A lone tryptophan lies among the nonpolar side chains of a largely helical site on the target, a PadR-like transcriptional regulator from Bacillota. A 72-residue minibinder faced this site with two helices. It was varied in steps, each made from and compared with the best design so far, called the reference. All structures and changes in binding described here were predicted by computation, and none was measured.

Target sequence: MCQSHGHGHRHGSCRCAASIERFMQPCLLLLLRRRPTHGYELMRYLEEFGFSGEDLDPGTVYRNLRRLEEEGLVSSRWDTSGGGPARRLYRLTPEGEEMLAAWVEVIKRQKSRLELFLQKYQEEFGRLE

Starting binder sequence: NPNMTWRVQLEEMLKKQFKLIKKRHLERVKKALIKAGKPGLIEETLKKESKEMDRVTARKLGELLEQYDKVV

The two are predicted to dock like this:
């Protein structure tokens, strides 16, 4: 388990927090590119990207959605069409779609750096027949 | 440019993309004001939106580069 070292990480967020925060925003944008979606459904769909229920914190997910909305990348409205309590329906803005493309370019380059490392390891210690 | 590092190349690409995002956003705001019958608000509104977009894109550039740096 990660622990706080007093170097800018909060006590409750040091455990794998960097990897979770690194992927949650682009995953949210990608899910919303498909269609407008309620917050509870977004939490469930995030599991399909490898986030587990233990790593999913509703407060963290809604905090990321609020930040994205404040930045103009996501918008939301109350949806009363289901007959129950109103729920917030989130959608991607045009700026959000363009920002998602920028995230994808970053992710592609991260992937290429990792693939180059593995290629060099195989060239030195692997055999191709 | 083949002499630049991968990080510098990524930063240059992101800066170009963010300039386009800002340009397109401002055009959408302008079109919305014209459609709403409020062309007199264009200059003031675009100034405010331009400053906000500069702030948002600068922050996002830093966040995206930081995420790139943390992959290893």
């Amino acid at each position: 388990m990660c622990q706080s070292h007093g170097h800018g990480h909060r006590h409750g967020s040091c455990r794998c927090a960097a990897s979770i925060e690194r992927f949650m925003q682009p995953c949210l944008l990608l899910l919303l590119r498909r269609r407008p979606t309620h917050g509870y459904e977004l939490m469930r769909y995030l599991e399909e990207f490898g986030f587990s229920g233990e790593d999913l914190d509703p407060g963290t997910v809604y905090r990321n959605l609020r930040r994205l909305e404040e930045e103009g990348l996501v918008s939301s409205r109350w949806d009363t069409s289901g007959g129950g309590p109103a729920r917030r329906l989130y959608r991607l803005t045009p700026e959000g779609e363009e920002m998602l493309a920028a995230w994808v370019e970053v992710i592609k380059r991260q992937k290429s750096r990792l693939e180059l490392f593995l290629q060099k390891y195989q060239e030195e210690f692997g055999r191709l027949e | 440019n083949p002499n630049m590092t991968w990080r510098v190349q990524l930063e240059e690409m992101l800066k170009k993309q963010f300039k386009l995002i800002k340009k397109r956003h401002l055009e959408r705001v302008k079109k919305a004001l014209i459609k709403a019958g409020k062309p007199g608000l264009i200059e003031e509104t675009l100034k405010k939106e331009s400053k906000e977009m500069d702030r948002v894109t600068a922050r996002k550039l830093g966040e995206l580069l930081e995420q790139y740096d943390k992959v290893v």

## Step 1: Positions 25 and 68

Changing histidine 25 to tryptophan and tyrosine 68 to glutamate was expected to reduce affinity greatly. The binder's His25 had hydrogen-bonded to target Glu95, while Tyr68 had rested against target Arg109 and Arg113. The variant could not be placed reliably on the target, so neither substitution could be singled out, and the starting design remained the reference.

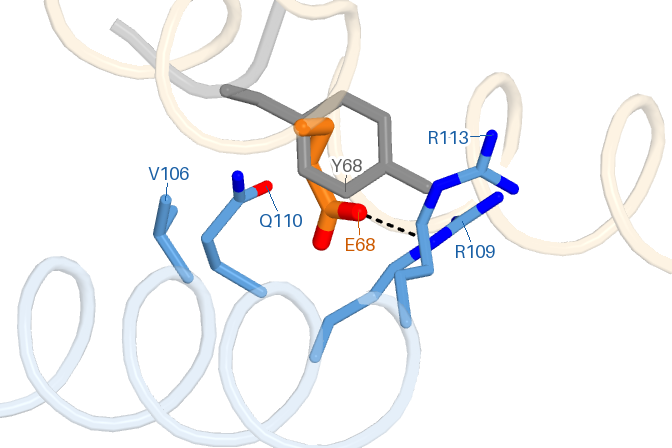
Tyrosine 68 to glutamate, with the old side chain in gray, the new one in orange, and target Val106, Arg109, Gln110 and Arg113 in blue. Only one of the repeated predictions is pictured each time, with dashes for its possible hydrogen bonds; only those that persist from model to model count as bonds in the text.

## Step 2: Position 70

The single substitution of lysine 70 to aspartate scored above the reference. In its binder loop, the lysine had found no lasting partner, whereas the aspartate formed salt bridges with target Arg15 and Arg22. Binder Gln67 also gained hydrogen bonds to target Trp103 and Gln110. Replacing a positive charge with a negative one beside two arginines probably explained the gain, and Asp70 was carried forward.

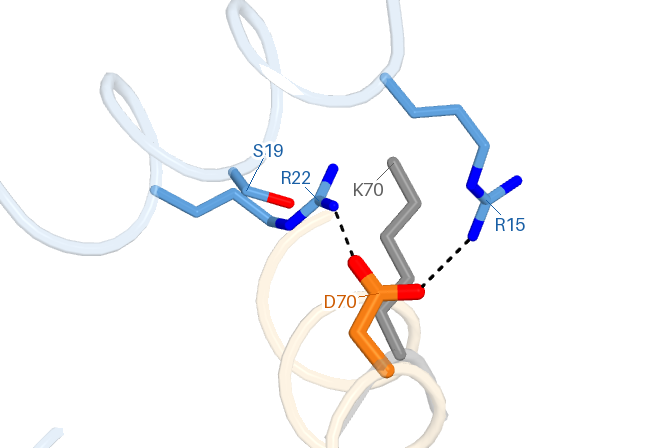
Lysine 70 to aspartate, with target Arg15, Ser19 and Arg22.

## Step 3: Positions 6 and 67

Together, tryptophan 6 to glutamate and glutamine 67 to phenylalanine were expected to enhance affinity. On the binder's second helix, Phe67 gave up the glutamine's side-chain hydrogen bonds but lay against target Arg22, Phe23, Trp103 and Gln110. On the first helix, Glu6 only grazed target Arg109 and Arg113, where the tryptophan had packed against the latter. Aromatic packing may have outweighed these losses, although the substitutions were not tested separately. Both were kept.

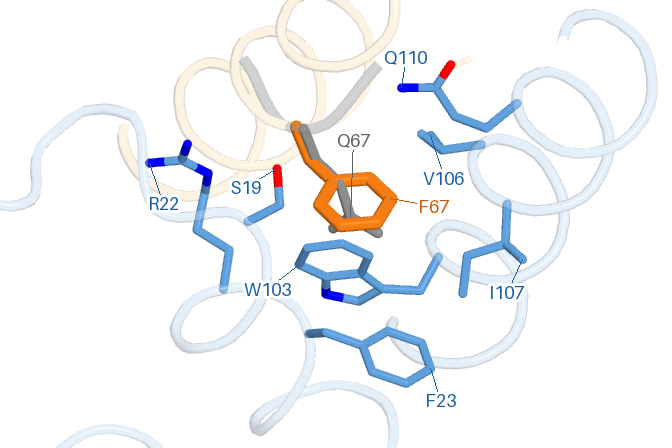
Glutamine 67 to phenylalanine, with target Arg22, Phe23, Trp103 and Gln110.

## Step 4: Positions 64 and 70

A variant carrying leucine 64 to glutamate and aspartate 70 to phenylalanine scored far below the reference. Leu64, on the binder's second helix, had covered target Ala102, Trp103 and Val106, and Asp70 had hydrogen-bonded to target Ser19. Burying a carboxylate against nonpolar groups is usually costly, but with no dependable model of the new complex, that explanation remained conjecture.

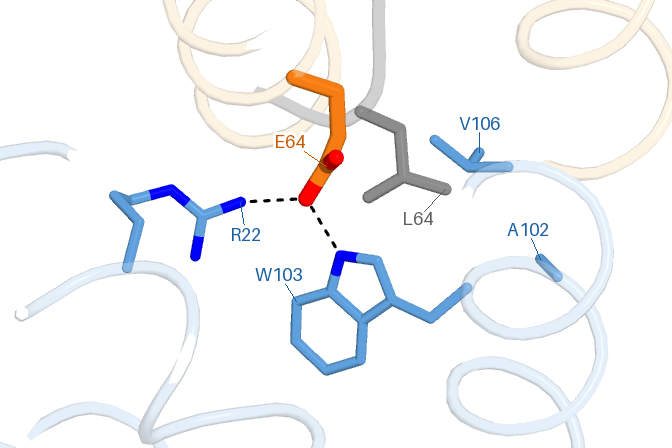
Leucine 64 to glutamate, with target Ala102, Trp103 and Val106.

## Step 5: Positions 64 and 72

Leucine 64 to arginine, combined with valine 72 to tryptophan, was expected to reduce affinity sharply. Binder Arg64 still touched target Trp103 and Val106 and hydrogen-bonded to the backbone of Met99, which probably repaid little of the cost of placing a charge there. At the binder's C terminus, Trp72 lost the valine's contact with target Arg113 and found no stable replacement. Neither substitution was retained.

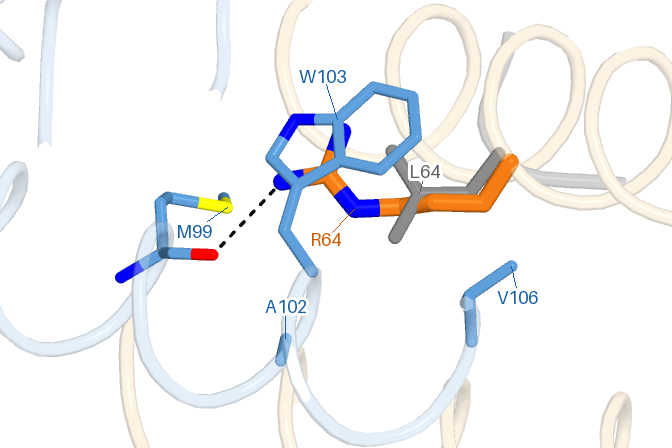
Leucine 64 to arginine, with target Met99, Ala102, Trp103 and Val106.

## Step 6: Positions 13 and 52

With methionine 13 to tyrosine and glutamate 52 to arginine, the design scored above the reference and replaced it. Binder Tyr13 kept the methionine's contact with target Glu105, though not with Arg109. Glu52 had only brushed target Glu70, whereas Arg52 hydrogen-bonded to the backbone of target Glu71. A positive charge plausibly suited this acidic patch better, but its share of the gain was unresolved.

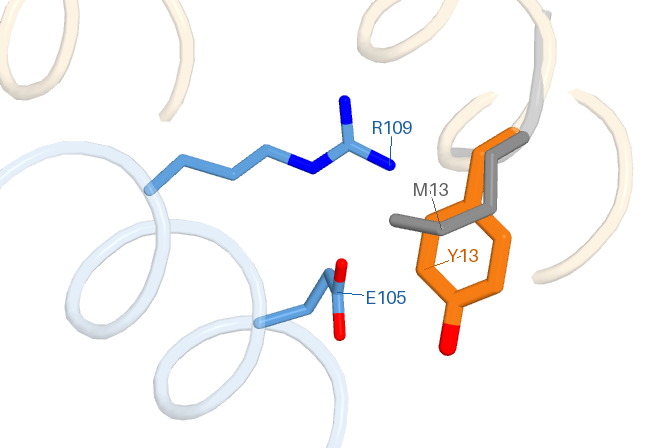
Methionine 13 to tyrosine, with target Glu105 and Arg109.

## Step 7: Positions 21 and 64

Enhanced affinity was expected from isoleucine 21 to methionine together with leucine 64 to methionine. Binder Met64 preserved the contacts with target Ala102, Trp103 and Val106 and reached Met99 as well. Met21, on the first helix, stayed against target Glu98 and Met99 but no longer met Glu95. Flexible, unbranched side chains may have fitted this surface more closely. Both methionines entered the reference.

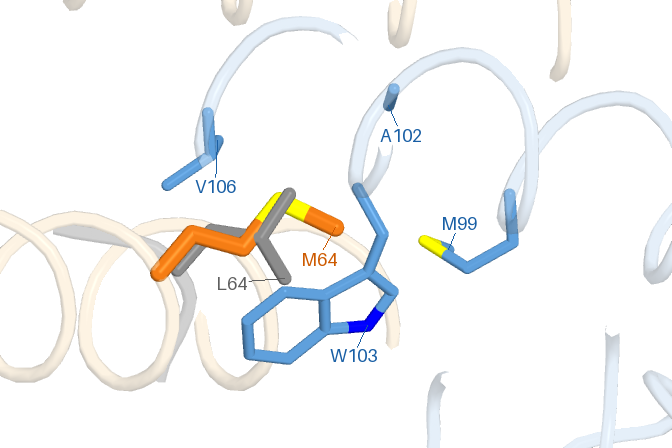
Leucine 64 to methionine, with target Met99, Ala102, Trp103 and Val106.

## Step 8: Positions 6 and 60

The pairing of glutamate 6 to tryptophan with lysine 60 to threonine scored below the reference. Binder Trp6 lay against target Arg113 and Leu116, as it had at the start. On the second helix, Thr60 still touched target Met99 but lacked the lysine's hydrogen bond to Gln25 and salt bridge with Glu71. Those polar links seemed to be worth more than the restored packing.

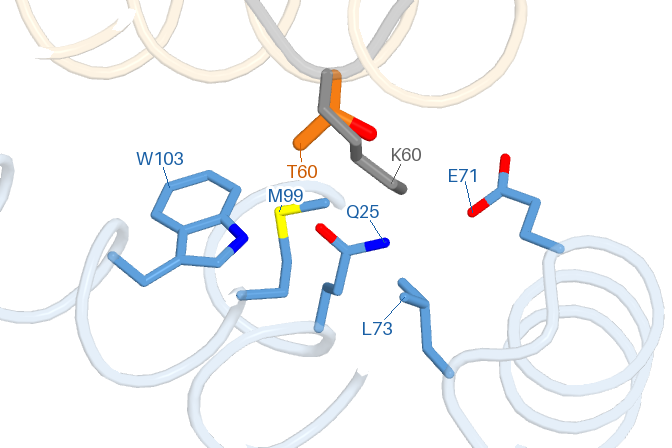
Lysine 60 to threonine, with target Gln25, Glu71 and Met99.

## Step 9: Positions 14 and 52

Changing leucine 14 to lysine and arginine 52 to alanine was expected to reduce affinity. From the binder's first helix, Leu14 had contacted target Ala102 and Val106. The lysine hydrogen-bonded to the backbone of Ala102 but left Val106, and Ala52 lost the arginine's bond to the backbone of target Glu71. A charge on nonpolar surface, the missing bond, or both could have been responsible.

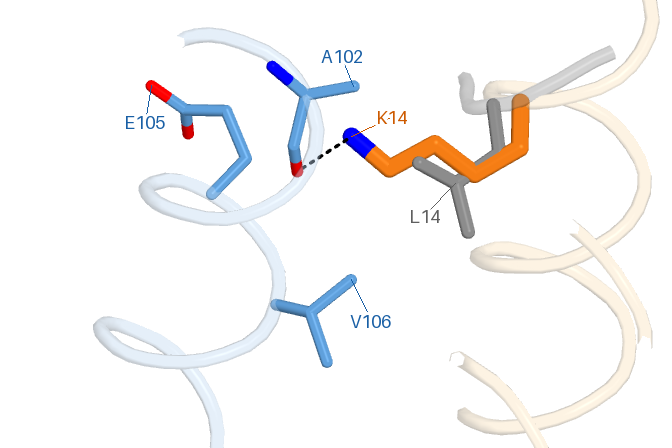
Leucine 14 to lysine, with target Ala102, Glu105 and Val106.

## Step 10: Positions 64 and 68

Methionine 64 to tryptophan and tyrosine 68 to isoleucine gave a design that scored far below the reference. Binder Trp64 lost contact with target Val106, while Ile68 touched that valine instead of Arg109 and Arg113. The binder's Phe67 also parted from target Phe23 and Ile107, and its Leu14 from target Ala102. The bulky indole may have wedged the surfaces apart, with the loss of the tyrosine ring adding to the cost.

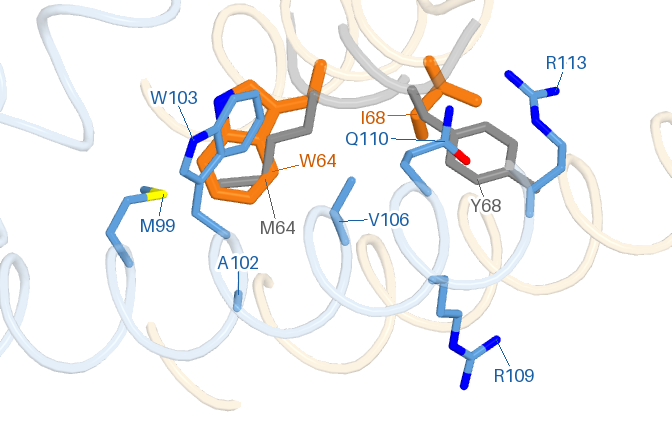
Methionine 64 to tryptophan and tyrosine 68 to isoleucine, with target Met99, Trp103, Val106, Arg109 and Arg113.

## Step 11: Positions 10 and 60

A large reduction in affinity was expected from leucine 10 to serine with lysine 60 to valine. Ser10, on the binder's first helix, hydrogen-bonded to target Arg109 but lost the leucine's contact with Val106. Val60, like the threonine before it, retained target Met99 without engaging Gln25 or Glu71. Shortening both side chains probably weakened a nonpolar and a polar anchor at once.

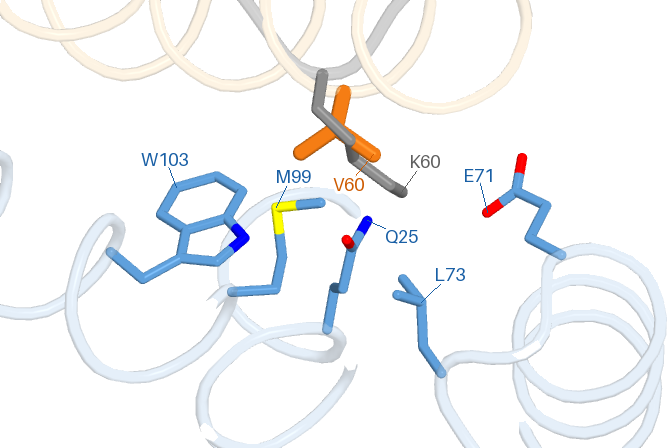
Lysine 60 to valine, with target Gln25, Glu71 and Met99.

## Step 12: Positions 64 and 70

The variant with methionine 64 to valine and aspartate 70 to tyrosine scored below the reference. Binder Val64 reached target Trp103 and Val106 but not Met99 or Ala102. Tyr70 leaned on target Arg15, replacing salt bridges with Arg15 and Arg22 and a hydrogen bond to Ser19. Incomplete packing and lost charge pairing were both plausible causes.

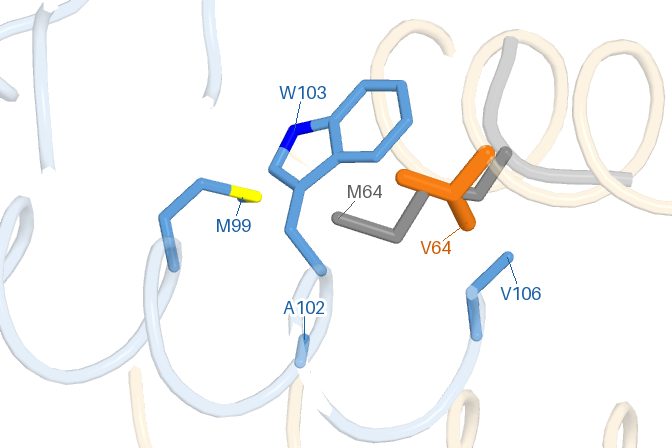
Methionine 64 to valine, with target Met99, Ala102, Trp103 and Val106.

## Step 13: Position 14

On its own, leucine 14 to phenylalanine was expected to reduce affinity. The ring touched the same target residues as the leucine, Ala102 and Val106. Elsewhere, binder Phe67 exchanged target Ile107 for Val106, and some polar contacts were gained. The contacts did not clearly explain the result, although a rigid ring may have fitted less comfortably than leucine.

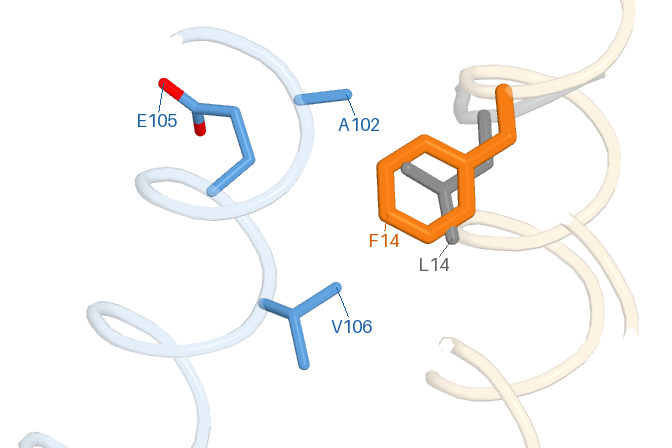
Leucine 14 to phenylalanine, with target Ala102, Glu105 and Val106.

## Step 14: Positions 21 and 63

After the substitutions methionine 21 to arginine and glutamate 63 to tyrosine, the design scored far below the reference. Binder Arg21 formed a salt bridge with target Glu95, but binder Arg28 lost its own, suggesting competition for one partner. On the second helix, Tyr63 lay against target Arg22, Gln25 and Trp103 and forfeited the glutamate's salt bridge with target Arg67. The added packing apparently did not offset the disturbed charge pairs.

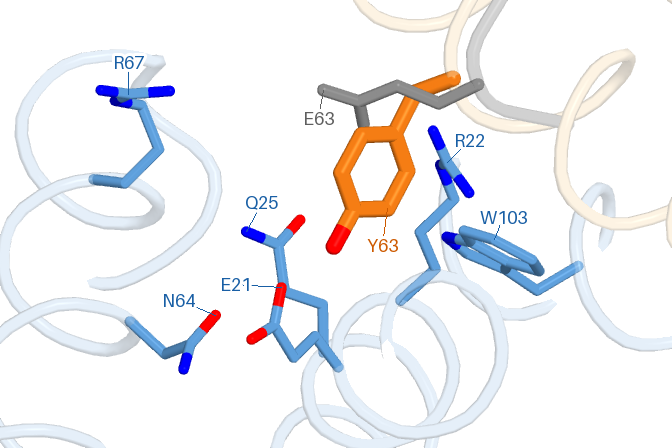
Glutamate 63 to tyrosine, with target Arg22, Gln25, Arg67 and Trp103.

## Step 15: Positions 52 and 70

Arginine 52 to lysine and aspartate 70 to glutamate were expected to leave affinity essentially unchanged. Binder Lys52 touched target Glu71 and shifted the hydrogen bond to the backbone of target Glu70. The binder's own Glu70 kept the salt bridge with target Arg22, though not the links to Arg15 and Ser19. Conserving both charges may have been sufficient. The reference kept Arg52 and Asp70.

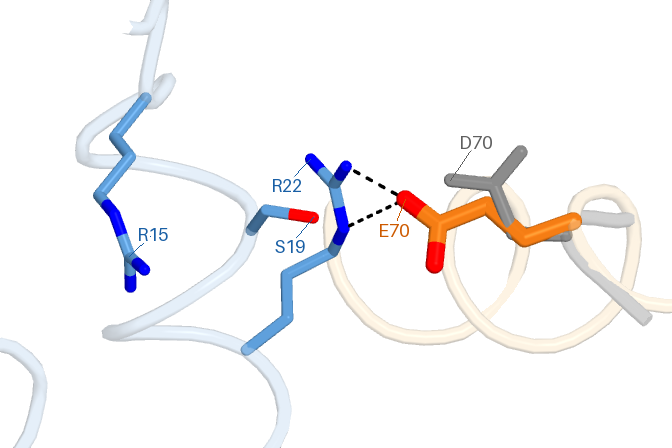
Aspartate 70 to glutamate, with target Arg15, Ser19 and Arg22.

## Step 16: Position 6

Glutamate 6 to aspartate scored about level with the reference and was not adopted. The glutamate had only skimmed target Arg109 and Arg113, whereas the aspartate formed a salt bridge with Arg109. Such a pair may contribute little at the edge of an interface, and binder Lys60 also came near the like-charged target Arg67.

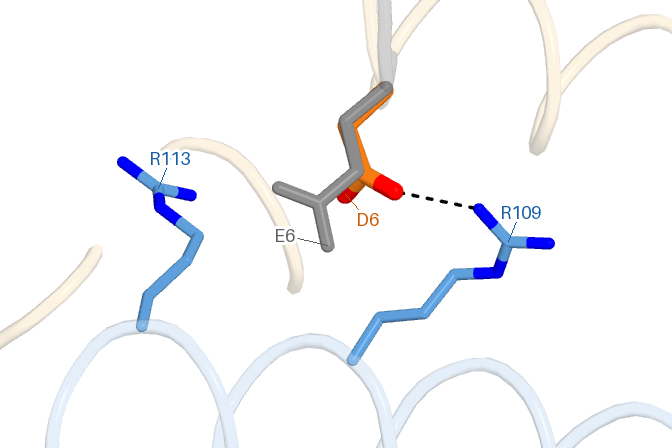
Glutamate 6 to aspartate, with target Arg109 and Arg113.

## Step 17: Positions 24 and 28

Changing arginine 24 to glutamate and arginine 28 to tryptophan was expected to reduce affinity severely. Both arginines, on the binder's first helix, had paired with target Glu98, and Arg28 had also engaged target Glu95 and Pro94. Glu24 now set a negative charge beside Glu98, and Trp28 made no persistent contact. Attraction to this acidic patch had probably given way to repulsion.

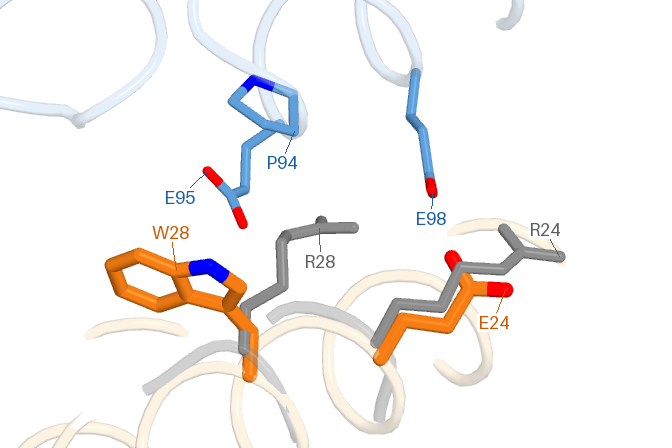
Arginine 28 to tryptophan and arginine 24 to glutamate, with target Pro94, Glu95 and Glu98.

## Step 18: Positions 10 and 24

Leucine 10 to glutamate with arginine 24 to lysine scored below the reference. Binder Glu10 gained a salt bridge with target Arg109 but, like the earlier serine, lost Val106. Lys24 scarcely reached target Glu98, the arginine's salt-bridge partner. The binder's Leu14, Phe67 and Val71 also shed packing contacts, so the new ion pair seemed poor compensation for a looser interface.

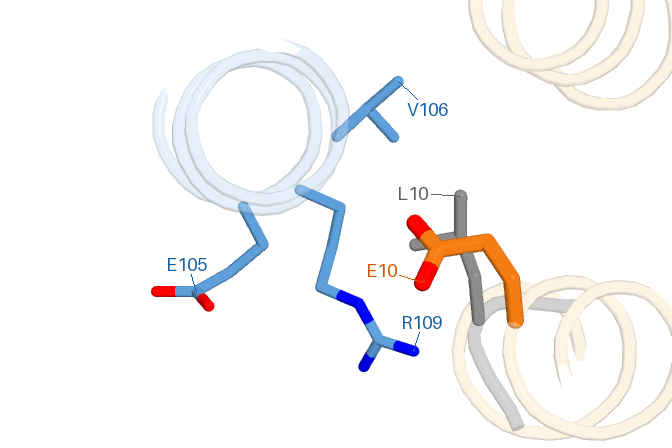
Leucine 10 to glutamate, with target Glu105, Val106 and Arg109.

## The resulting design

The best design overall was the reference established in step 7, which scored far above the start. It carried tryptophan 6 to glutamate, methionine 13 to tyrosine, isoleucine 21 to methionine, glutamate 52 to arginine, leucine 64 to methionine, glutamine 67 to phenylalanine and lysine 70 to aspartate. Its interface was predicted with confidence.

Final binder sequence: NPNMTERVQLEEYLKKQFKLMKKRHLERVKKALIKAGKPGLIEETLKKESKRMDRVTARKLGEMLEFYDDVV

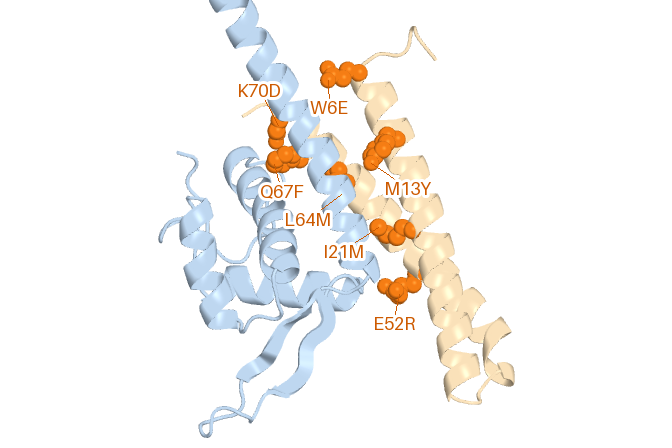
The whole final complex, with the target in pale blue, the binder in pale orange, and side chains that differ from the start as orange spheres.

## What the target asked of a binder

The predictions favored a nonpolar center over target Met99, Ala102, Trp103 and Val106, supplied by leucines at binder positions 10 and 14 and methionines at 21 and 64. Beside it they favored aromatic rings, with binder Phe67 against target Phe23 and Trp103, and binder Tyr68 along target Arg109 and Arg113.

Around this center, they favored complementary charges. Binder arginines 24 and 28 faced the target's Glu95 and Glu98 patch, and long basic side chains at 52 and 60 reached target Glu71. Acidic residues at binder positions 63 and 70 met the target's Arg67, Arg22 and Arg15.

The lower-scoring designs suggested avoiding a charged, very bulky or short side chain at 64, a polar one at 10, lysine or phenylalanine at 14, a short one at 60, and the exchange of established salt bridges for aromatic bulk. Because most substitutions came in pairs, these preferences were largely inferred. Only aspartate over lysine at 70 and leucine over phenylalanine at 14 were predicted in isolation.